Refining a minibinder against single-stranded DNA-binding protein

Target, single-stranded DNA-binding protein: MSNLNQCNFIGRLGNEPETRFTQSGKAVTNISIAISEKYKDKNTGQQVEKTEWVKIAAFDKLAEIMQEYLKKGDLVYINGKMRTNKYLDKDGKTCYSTEIIANQMQMLEGKGESSKPKVSVNNSSGVTVGDNVIQVNNNLDDFDDDIPF

Starting binder: NEEEYEELEQLYRDMLEERFNAYMRRYGKYLGKAEAEAVHWEFMNQVGLEALDEMDRRIAARAKAANQ

Predicted structure:
């Protein structure tokens, strides 16, 4: 393996998923997740919380599952590839915008108290819901037309 | 298929970089950070849709060429 672009995140959605469909019915979904970390400042001894906001794009079946199952505040696992865009702001300062192209998503909390269903979606492998695995693949040769809806 | 998904990722990435950076070169001097992030979000939506359309066109063209 000569190169690797792979990022893993666990965080909560900051907004409802935003989804758009082509005329052929293919989907793109964008979500933004908050990833928070607490630590103690060595100089002050006080708890500090830092939050990273991550913008994520997903396509095809993964995008549809995100639209159907994710709500603002949901806890998710995301695996994907990172891209960073460089630009200049109004003061001439170099700035960066970053997006993640999702390859896999897993829901880490179920709906309702005590419920444990999890949904795991991989654009190259499948979807897991609770103890059951739902196979979802964005590979066109493997797209499962048996999905009832 | 995995190759088509990887092609979509690359197409989306290249289109987004080109269009977002072109926009920010022209208009970024009038935008603060929050405004630039909102523009980036909108380009993710618009370019995402256009990349899917372009992939559909490429797949259809390949199928047509294979039948000749």
């Amino acid at each position: 393996m000569s190169n690797l672009n792979q990022c893993n995140f666990i965080g909560r959605l900051g907004n409802e998923p935003e989804t758009r469909f082509t005329q052929s019915g293919k989907a793109v979904t964008n979500i933004s997740i908050a990833i928070s970390e607490k630590y103690k400042d060595k100089n002050t001894g006080q708890q500090v919380e830092k939050t990273e906001w991550v913008k994520i794009a997903a396509f095809d079946k993964l995008a549809e599952i995100m639209q159907e199952y994710l709500k603002k505040g949901d806890l998710v696992y995301i695996n994907g590839k990172m891209r960073t865009n460089k630009y200049l702001d109004k003061d001439g300062k170099t700035c960066y915008s970053t997006e993640i192209i999702a390859n896999q998503m897993q829901m880490l909390e179920g709906k309702g108290e005590s419920s444990k269903p999890k949904v795991s979606v991989n654009n190259s492998s499948g979807v897991t819901v609770g103890d059951n695995v739902i196979q979802v693949n964005n590979n066109l040769d493997d797209f499962d037309d048996d999905i009832p809806f | 298929n995995e190759e088509e998904y990887e092609e979509l990722e690359q197409l989306y990435r290249d289109m987004l970089e080109e269009r977002f950076n072109a926009y920010m070169r022209r208009y970024g001097k009038y935008l603060g950070k929050a405004e630039a992030e909102a523009v980036h979000w909108e380009f993710m939506n618009q370019v995402g849709l256009e990349a899917l359309d372009e992939m559909d066109r490429r797949i259809a063209a390949r199928a047509k060429a294979a039948n000749q």

All structures and effects described here were computed, and none was measured in an experiment.

Step 1. Binder Tyr5 was changed to Trp and Leu8 to Phe. Tyr5 had hydrogen-bonded to the target's Asn123 and Ala102 backbone, while Leu8 lay against target Phe59. The pair was predicted to be beneficial and became the running best. Trp5 gave up those hydrogen bonds but packed on target Phe59, Ile101 and Asn123, and Phe8 stayed on Phe59. Larger rings probably covered this hydrophobic patch better, though neither change was tested alone.

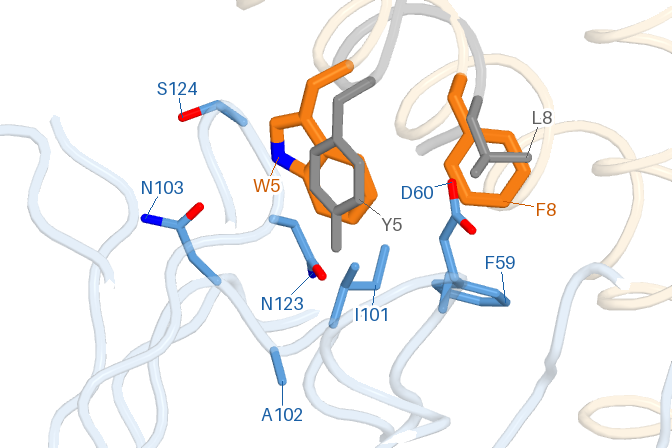
Tyr5 to Trp and Leu8 to Phe near target Phe59, Ile101 and Asn123, with old side chains gray, new ones orange and target residues blue. In every panel, a dashed line is a polar contact in that particular model; some don't hold up in repeat predictions, and the text doesn't count them.

Step 2. Phe20 went to Met, Met44 to Asp, Gln46 to Glu and Asp56 to Glu. On the target, Phe20 had contacted Asn85, Tyr87 and Ser97, and Met44 had contacted Asn30, Lys55, Ala57 and Glu99. Gln46 grazed target Arg20, and Asp56 bonded to Ser24 and Lys26. Computed binding fell sharply, leaving no reliable model of the complex. Placing a negative Asp44 beside target Glu99 was one plausible cause.

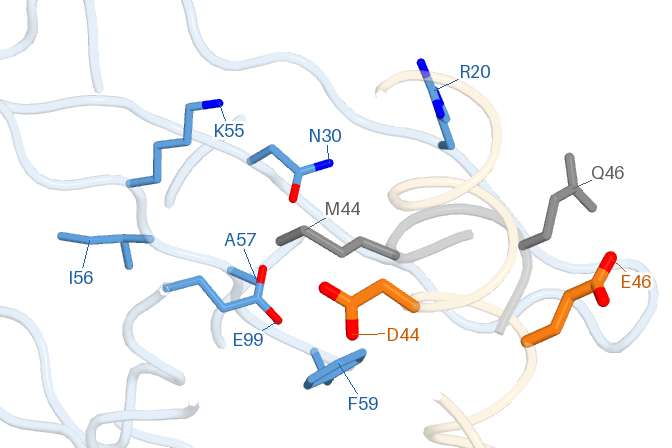
Met44 to Asp and Gln46 to Glu, with target Arg20, Asn30, Lys55 and Glu99.

Step 3. Histidine replaced both Met24, which rested on target Tyr87, and Leu31, a loop residue brushing target Asp89 and Lys90. The design came out far behind in the prediction. His24 touched Tyr87 and Asp89, His31 made no lasting contact, and other contacts along the binder's first helix shifted. These modest differences did not explain so large a drop.

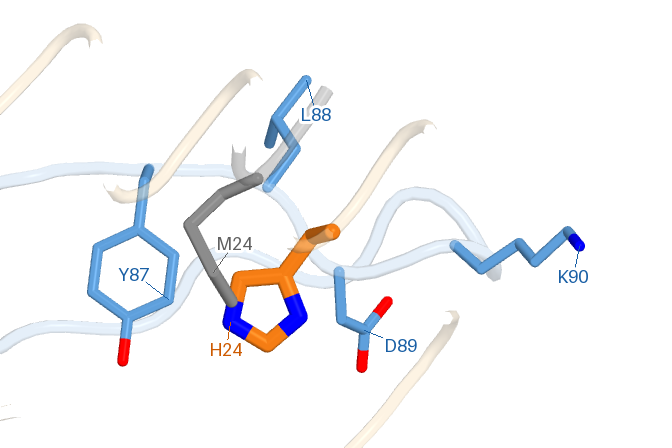
Met24 to His, with target Tyr87, Asp89 and Lys90.

Step 4. Met44 became Ser and Leu49 became Gln. Met44 had sat among target Asn30, Lys55, Ala57 and Glu99, and Leu49 against Arg20, Phe21, Thr22 and Val28. The predicted effect was negative. Ser44 hydrogen-bonded to Asn30 and Glu99, while Gln49 kept only Thr22 and Val28. The new polar bonds apparently did not repay the lost packing.

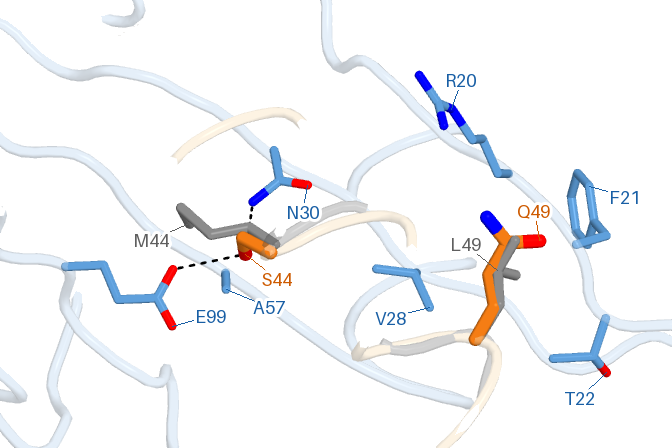
Met44 to Ser and Leu49 to Gln, with target Thr22, Val28, Asn30 and Glu99.

Step 5. Glu37 was changed to Lys and Gly48 to Ala. Glu37 had formed a salt bridge with target Lys55 and a hydrogen bond with Ser97, whereas Gly48 scarcely reached Val28 and Phe59. This was expected to reduce affinity greatly. Lys37 held only a backbone hydrogen bond to Lys55, and Ala48 packed on Val28 and Phe59. Reversing the charge beside Lys55 was the likelier problem, although the added methyl might also have crowded the interface.

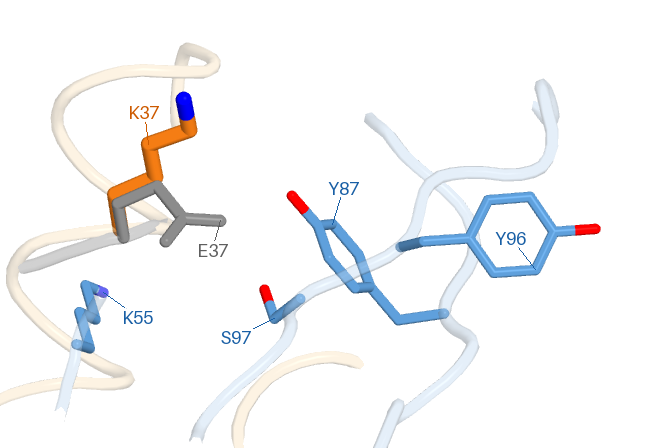
Glu37 to Lys, with target Lys55, Tyr87 and Ser97.

Step 6. The changes were Lys29 to His, Glu42 to Asp, Met44 to Ile and Leu52 to Phe. Lys29 had skimmed target Asp89 and Lys90, Glu42 paired with Arg20, Met44 occupied its site by Ala57, and Leu52 touched Thr22, Lys26, Val28 and Phe59. The set was predicted to be strongly deleterious, and the binder could not be placed with confidence. Ile and Phe are hydrophobic like the residues they replaced, so their shapes may have fitted poorly.

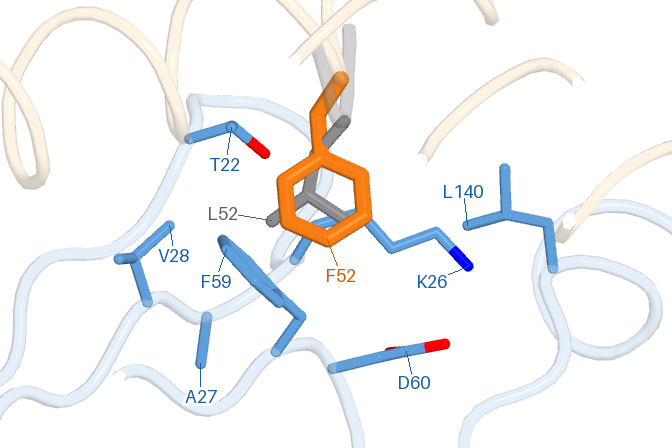
Leu52 to Phe, with target Thr22, Lys26, Val28 and Phe59.

Step 7. Arg13 went to Gln, Leu16 to Gln, Met24 to Ala and Asp53 to Thr. The old residues had leaned on target Arg83, Glu99, Tyr87 and Thr22, respectively. Computed binding went down steeply, and no dependable pose emerged. Removing nonpolar surface at binder positions 16 and 24 could have loosened the first helix.

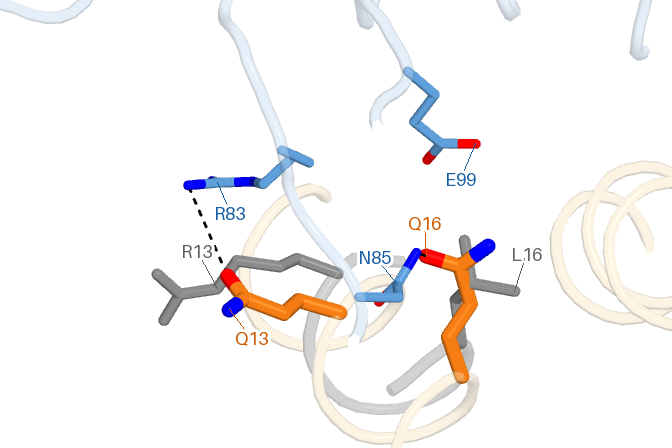
Arg13 to Gln and Leu16 to Gln, with target Arg83, Asn85 and Glu99.

Step 8. Met44, between target Asn30 and Glu99, was changed to His, and Leu49, over target Phe21 and Val28, to Ser. The prediction put this design far behind, with its position on the target uncertain. As in step 4, both sites had turned more polar, suggesting that at least one depended on nonpolar packing.

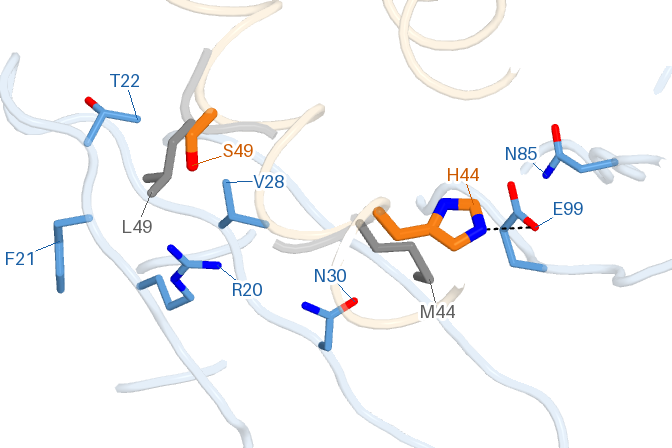
Met44 to His and Leu49 to Ser, with target Phe21, Val28, Asn30 and Glu99.

Step 9. Glu2 became Asp, Arg13 became Val, Glu17 became Met and Leu31 became Ile. Arg13 had pressed against the like-charged target Arg83. Glu17 only grazed target Asn85, Leu31 brushed Asp89 and Lys90, and Glu2 had no stable partner. The predicted effect was neutral, so the running best stayed. Val13 still touched Arg83, and the other new residues made little or no contact. Binder Glu9 gained a salt bridge to Arg83, but losses elsewhere, including a backbone bond to target Lys90, may have offset it.

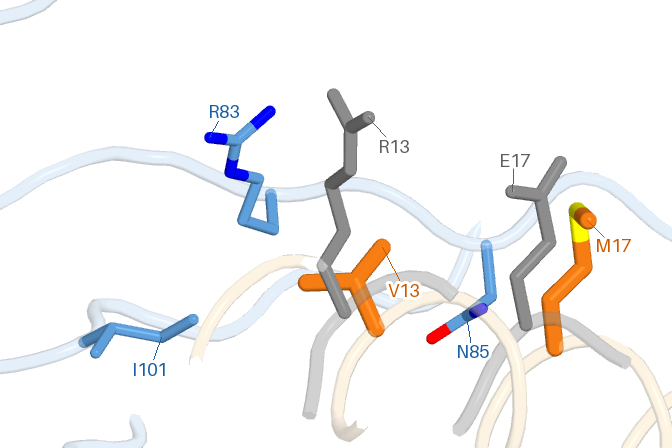
Arg13 to Val and Glu17 to Met, with target Arg83, Asn85 and Ile101.

Step 10. Arg13 was changed to Ile, Gly28 to Phe, Lys29 to Leu and Lys33 to Tyr. Arg13 had faced target Arg83, and the Gly28 backbone had hydrogen-bonded to that of target Lys90. Lys29 lightly touched Asp89 and Lys90, and Lys33 had no regular contact. A large loss of affinity was predicted, without a trustworthy pose. Since the similar Val13 had been tolerated, a bulky ring replacing Gly28 near the binder's loop seemed a likelier cause than Ile13.

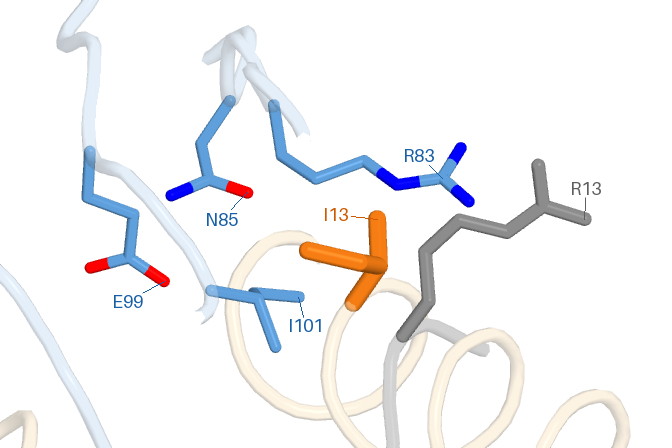
Arg13 to Ile, with target Arg83, Glu99 and Ile101.

Step 11. Leu31, at the fringe of target Asp89 and Lys90, went to Ala, and Met44, packed by target Lys55 and Ala57, went to Gln. The predicted effect was strongly negative, and the binding mode was unresolved. Gln is close to Met in size, so its polarity may have been unwelcome, though trimming Leu31 could also have unsettled the binder's loop.

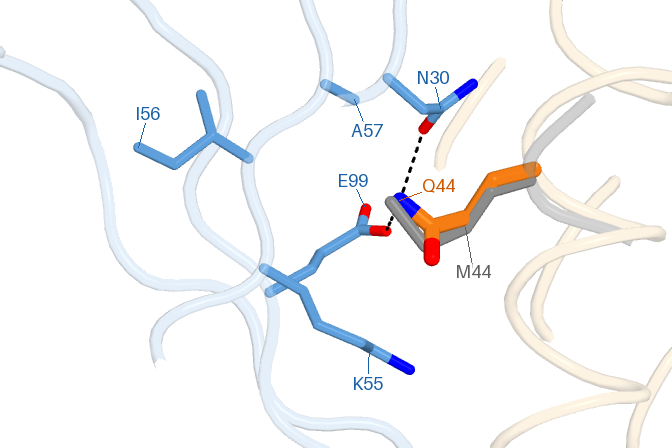
Met44 to Gln, with target Asn30, Lys55, Ala57 and Glu99.

Step 12. Glu9 was changed to Trp and Glu42 to Gln. Glu9 had packed on target Ile101 and formed a salt bridge with Lys81, while Glu42 bridged to target Arg20 despite lying near Glu18. Computed binding dropped a long way. Trp9 lay against Lys81, Arg83 and Ile101, and binder Glu6 took over the pairing with Lys81, but Gln42 lost steady contact. The missing Arg20 bridge or the bulk of Trp9 may have been responsible.

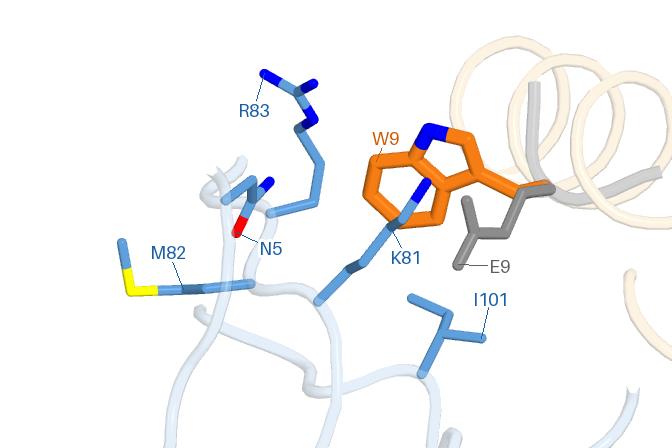
Glu9 to Trp, with target Lys81, Arg83 and Ile101.

Step 13. Met24, lying on target Tyr87, became Trp, and Gly48, just within reach of target Val28 and Phe59, became Leu. The pair was expected to reduce affinity severely, and no convincing complex was modelled. Both changes added bulk, perhaps more than the space between the proteins allowed.

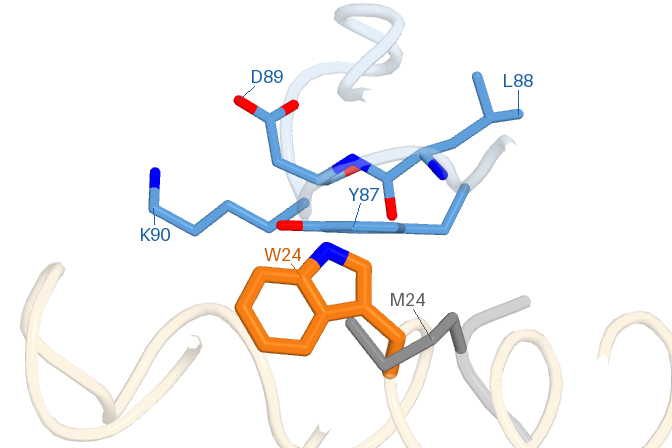
Met24 to Trp, with target Tyr87, Leu88 and Asp89.

Step 14. Phe20 went to Asn, Leu31 to Val, Leu52 to Ser and Asp53 to Val. Phe20 had covered target Tyr87 and its neighbours, and Leu31 bordered Lys90. Leu52 lay on target Thr22, Lys26, Val28 and Phe59, with Asp53 also on Thr22. The design finished far behind in the prediction and lacked a credible pose. Small polar residues at positions 20 and 52 probably stripped packing from both helices.

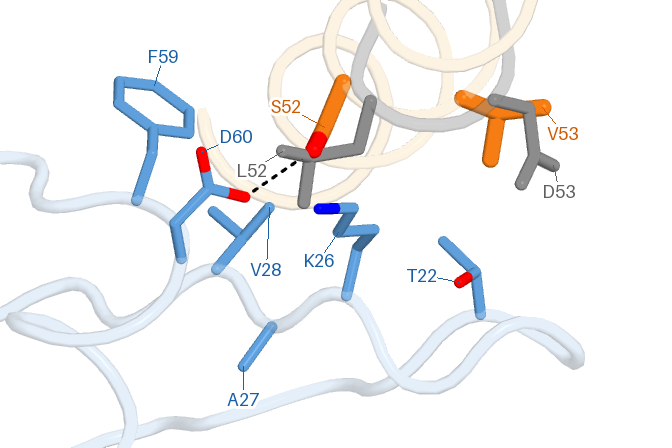
Leu52 to Ser and Asp53 to Val, with target Thr22, Lys26, Val28 and Phe59.

Step 15. Glu4 was changed to Asp, Glu9 to Gln, Arg13 to Phe and Phe43 to Leu. Glu9 had contacted target Lys81 and Ile101, Arg13 sat against target Arg83, and the other two had no steady target contact. Computed binding went up, and this became the running best. Phe13 spread across target Lys81, Met82, Arg83, Glu99 and Ile101, while Gln9 traded its salt bridge for a hydrogen bond to Asn103. Binder Gln10 and Asp14 now bonded to Arg83, and Asp4 and Leu43 stayed clear of the target. Replacing a repelled charge with a broad ring plausibly helped, although no variant isolated it.

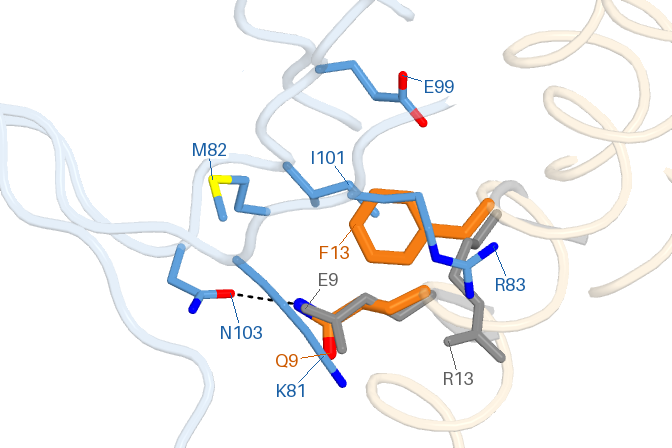
Arg13 to Phe and Glu9 to Gln, with target Lys81, Arg83, Ile101 and Asn103.

Step 16. Gln9 went back to Glu, and Asn45 went to Phe. Gln9 had touched target Ile101 and hydrogen-bonded to Asn103, while Asn45 hydrogen-bonded to target Glu18 and Asn30. The pair was predicted to be neutral and was not carried forward. Glu9 regained the Lys81 salt bridge, and Phe45 packed on Glu18, Thr19, Arg20 and Asn30. The exchanged contacts may have been of similar worth, or the two effects may have cancelled.

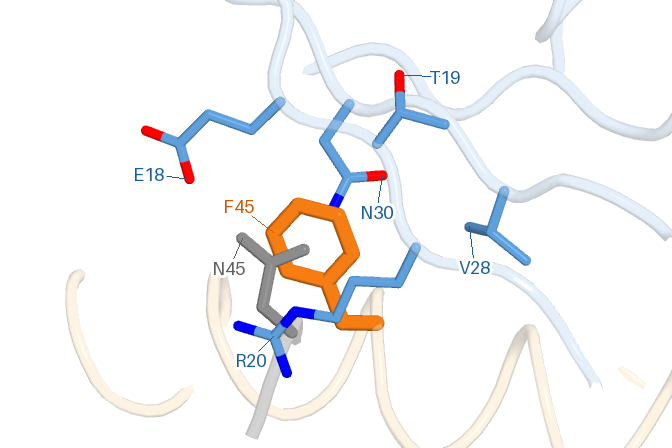
Asn45 to Phe, with target Glu18, Thr19, Arg20 and Asn30.

Step 17. Phe8, on target Phe59, became Tyr, and Phe13, spanning target Lys81 through Arg83 as well as Glu99 and Ile101, became Leu. This design came out behind in the prediction. Tyr8 kept Phe59 and reached target Leu140, whereas Leu13 lost Met82, and binder Gln10 lost its bond to Arg83. Leu probably covered the site less fully than Phe, though the hydroxyl of Tyr8 might also have carried a cost.

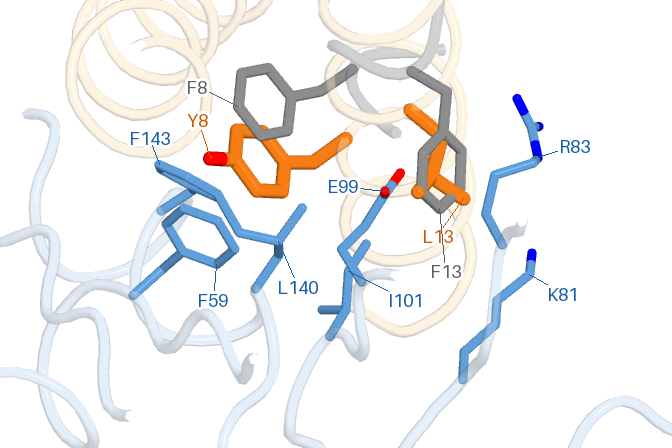
Phe13 to Leu and Phe8 to Tyr, with target Phe59, Arg83, Ile101 and Leu140.

The best design overall came from step 15, retained the changes of step 1, and was predicted to bind far better than the starting binder: NEEDWEEFQQLYFDMLEERFNAYMRRYGKYLGKAEAEAVHWELMNQVGLEALDEMDRRIAARAKAANQ

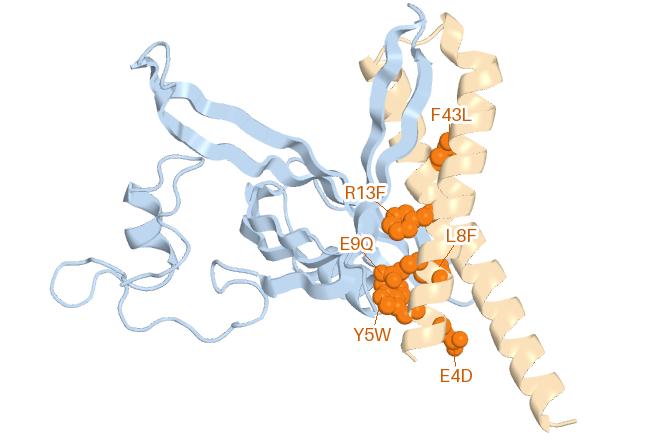
The final complex, with the target pale blue, the binder pale orange and side chains that differ from the start as orange spheres.

The predictions favored two helices packed across the target's strands. On the binder's first helix, they preferred aromatic Trp5, Phe8 and Phe13 which, with Tyr12, covered the region of target Phe59, Ile101 and Arg83. Phe20 and Met24 rested on target Tyr87. On the second helix, Trp41 and Met44 packed around target Asn30 and Lys55, and Leu49 and Leu52 around Thr22 and Val28. Acidic binder residues met the target's positive charges: Asp14 and Glu17 at Arg83, Glu37 at Lys55, Glu42 at Arg20 and Asp56 at Lys26. Binder position 9 accepted Gln or Glu.

The predictions disfavored designs that replaced Met44 or Met24, made Phe20, Leu49 or Leu52 polar, enlarged Gly28 or Gly48, or removed the negative charge at Glu37 or Glu42. Because every step combined changes, these preferences were inferred from patterns, and none was established for a single residue.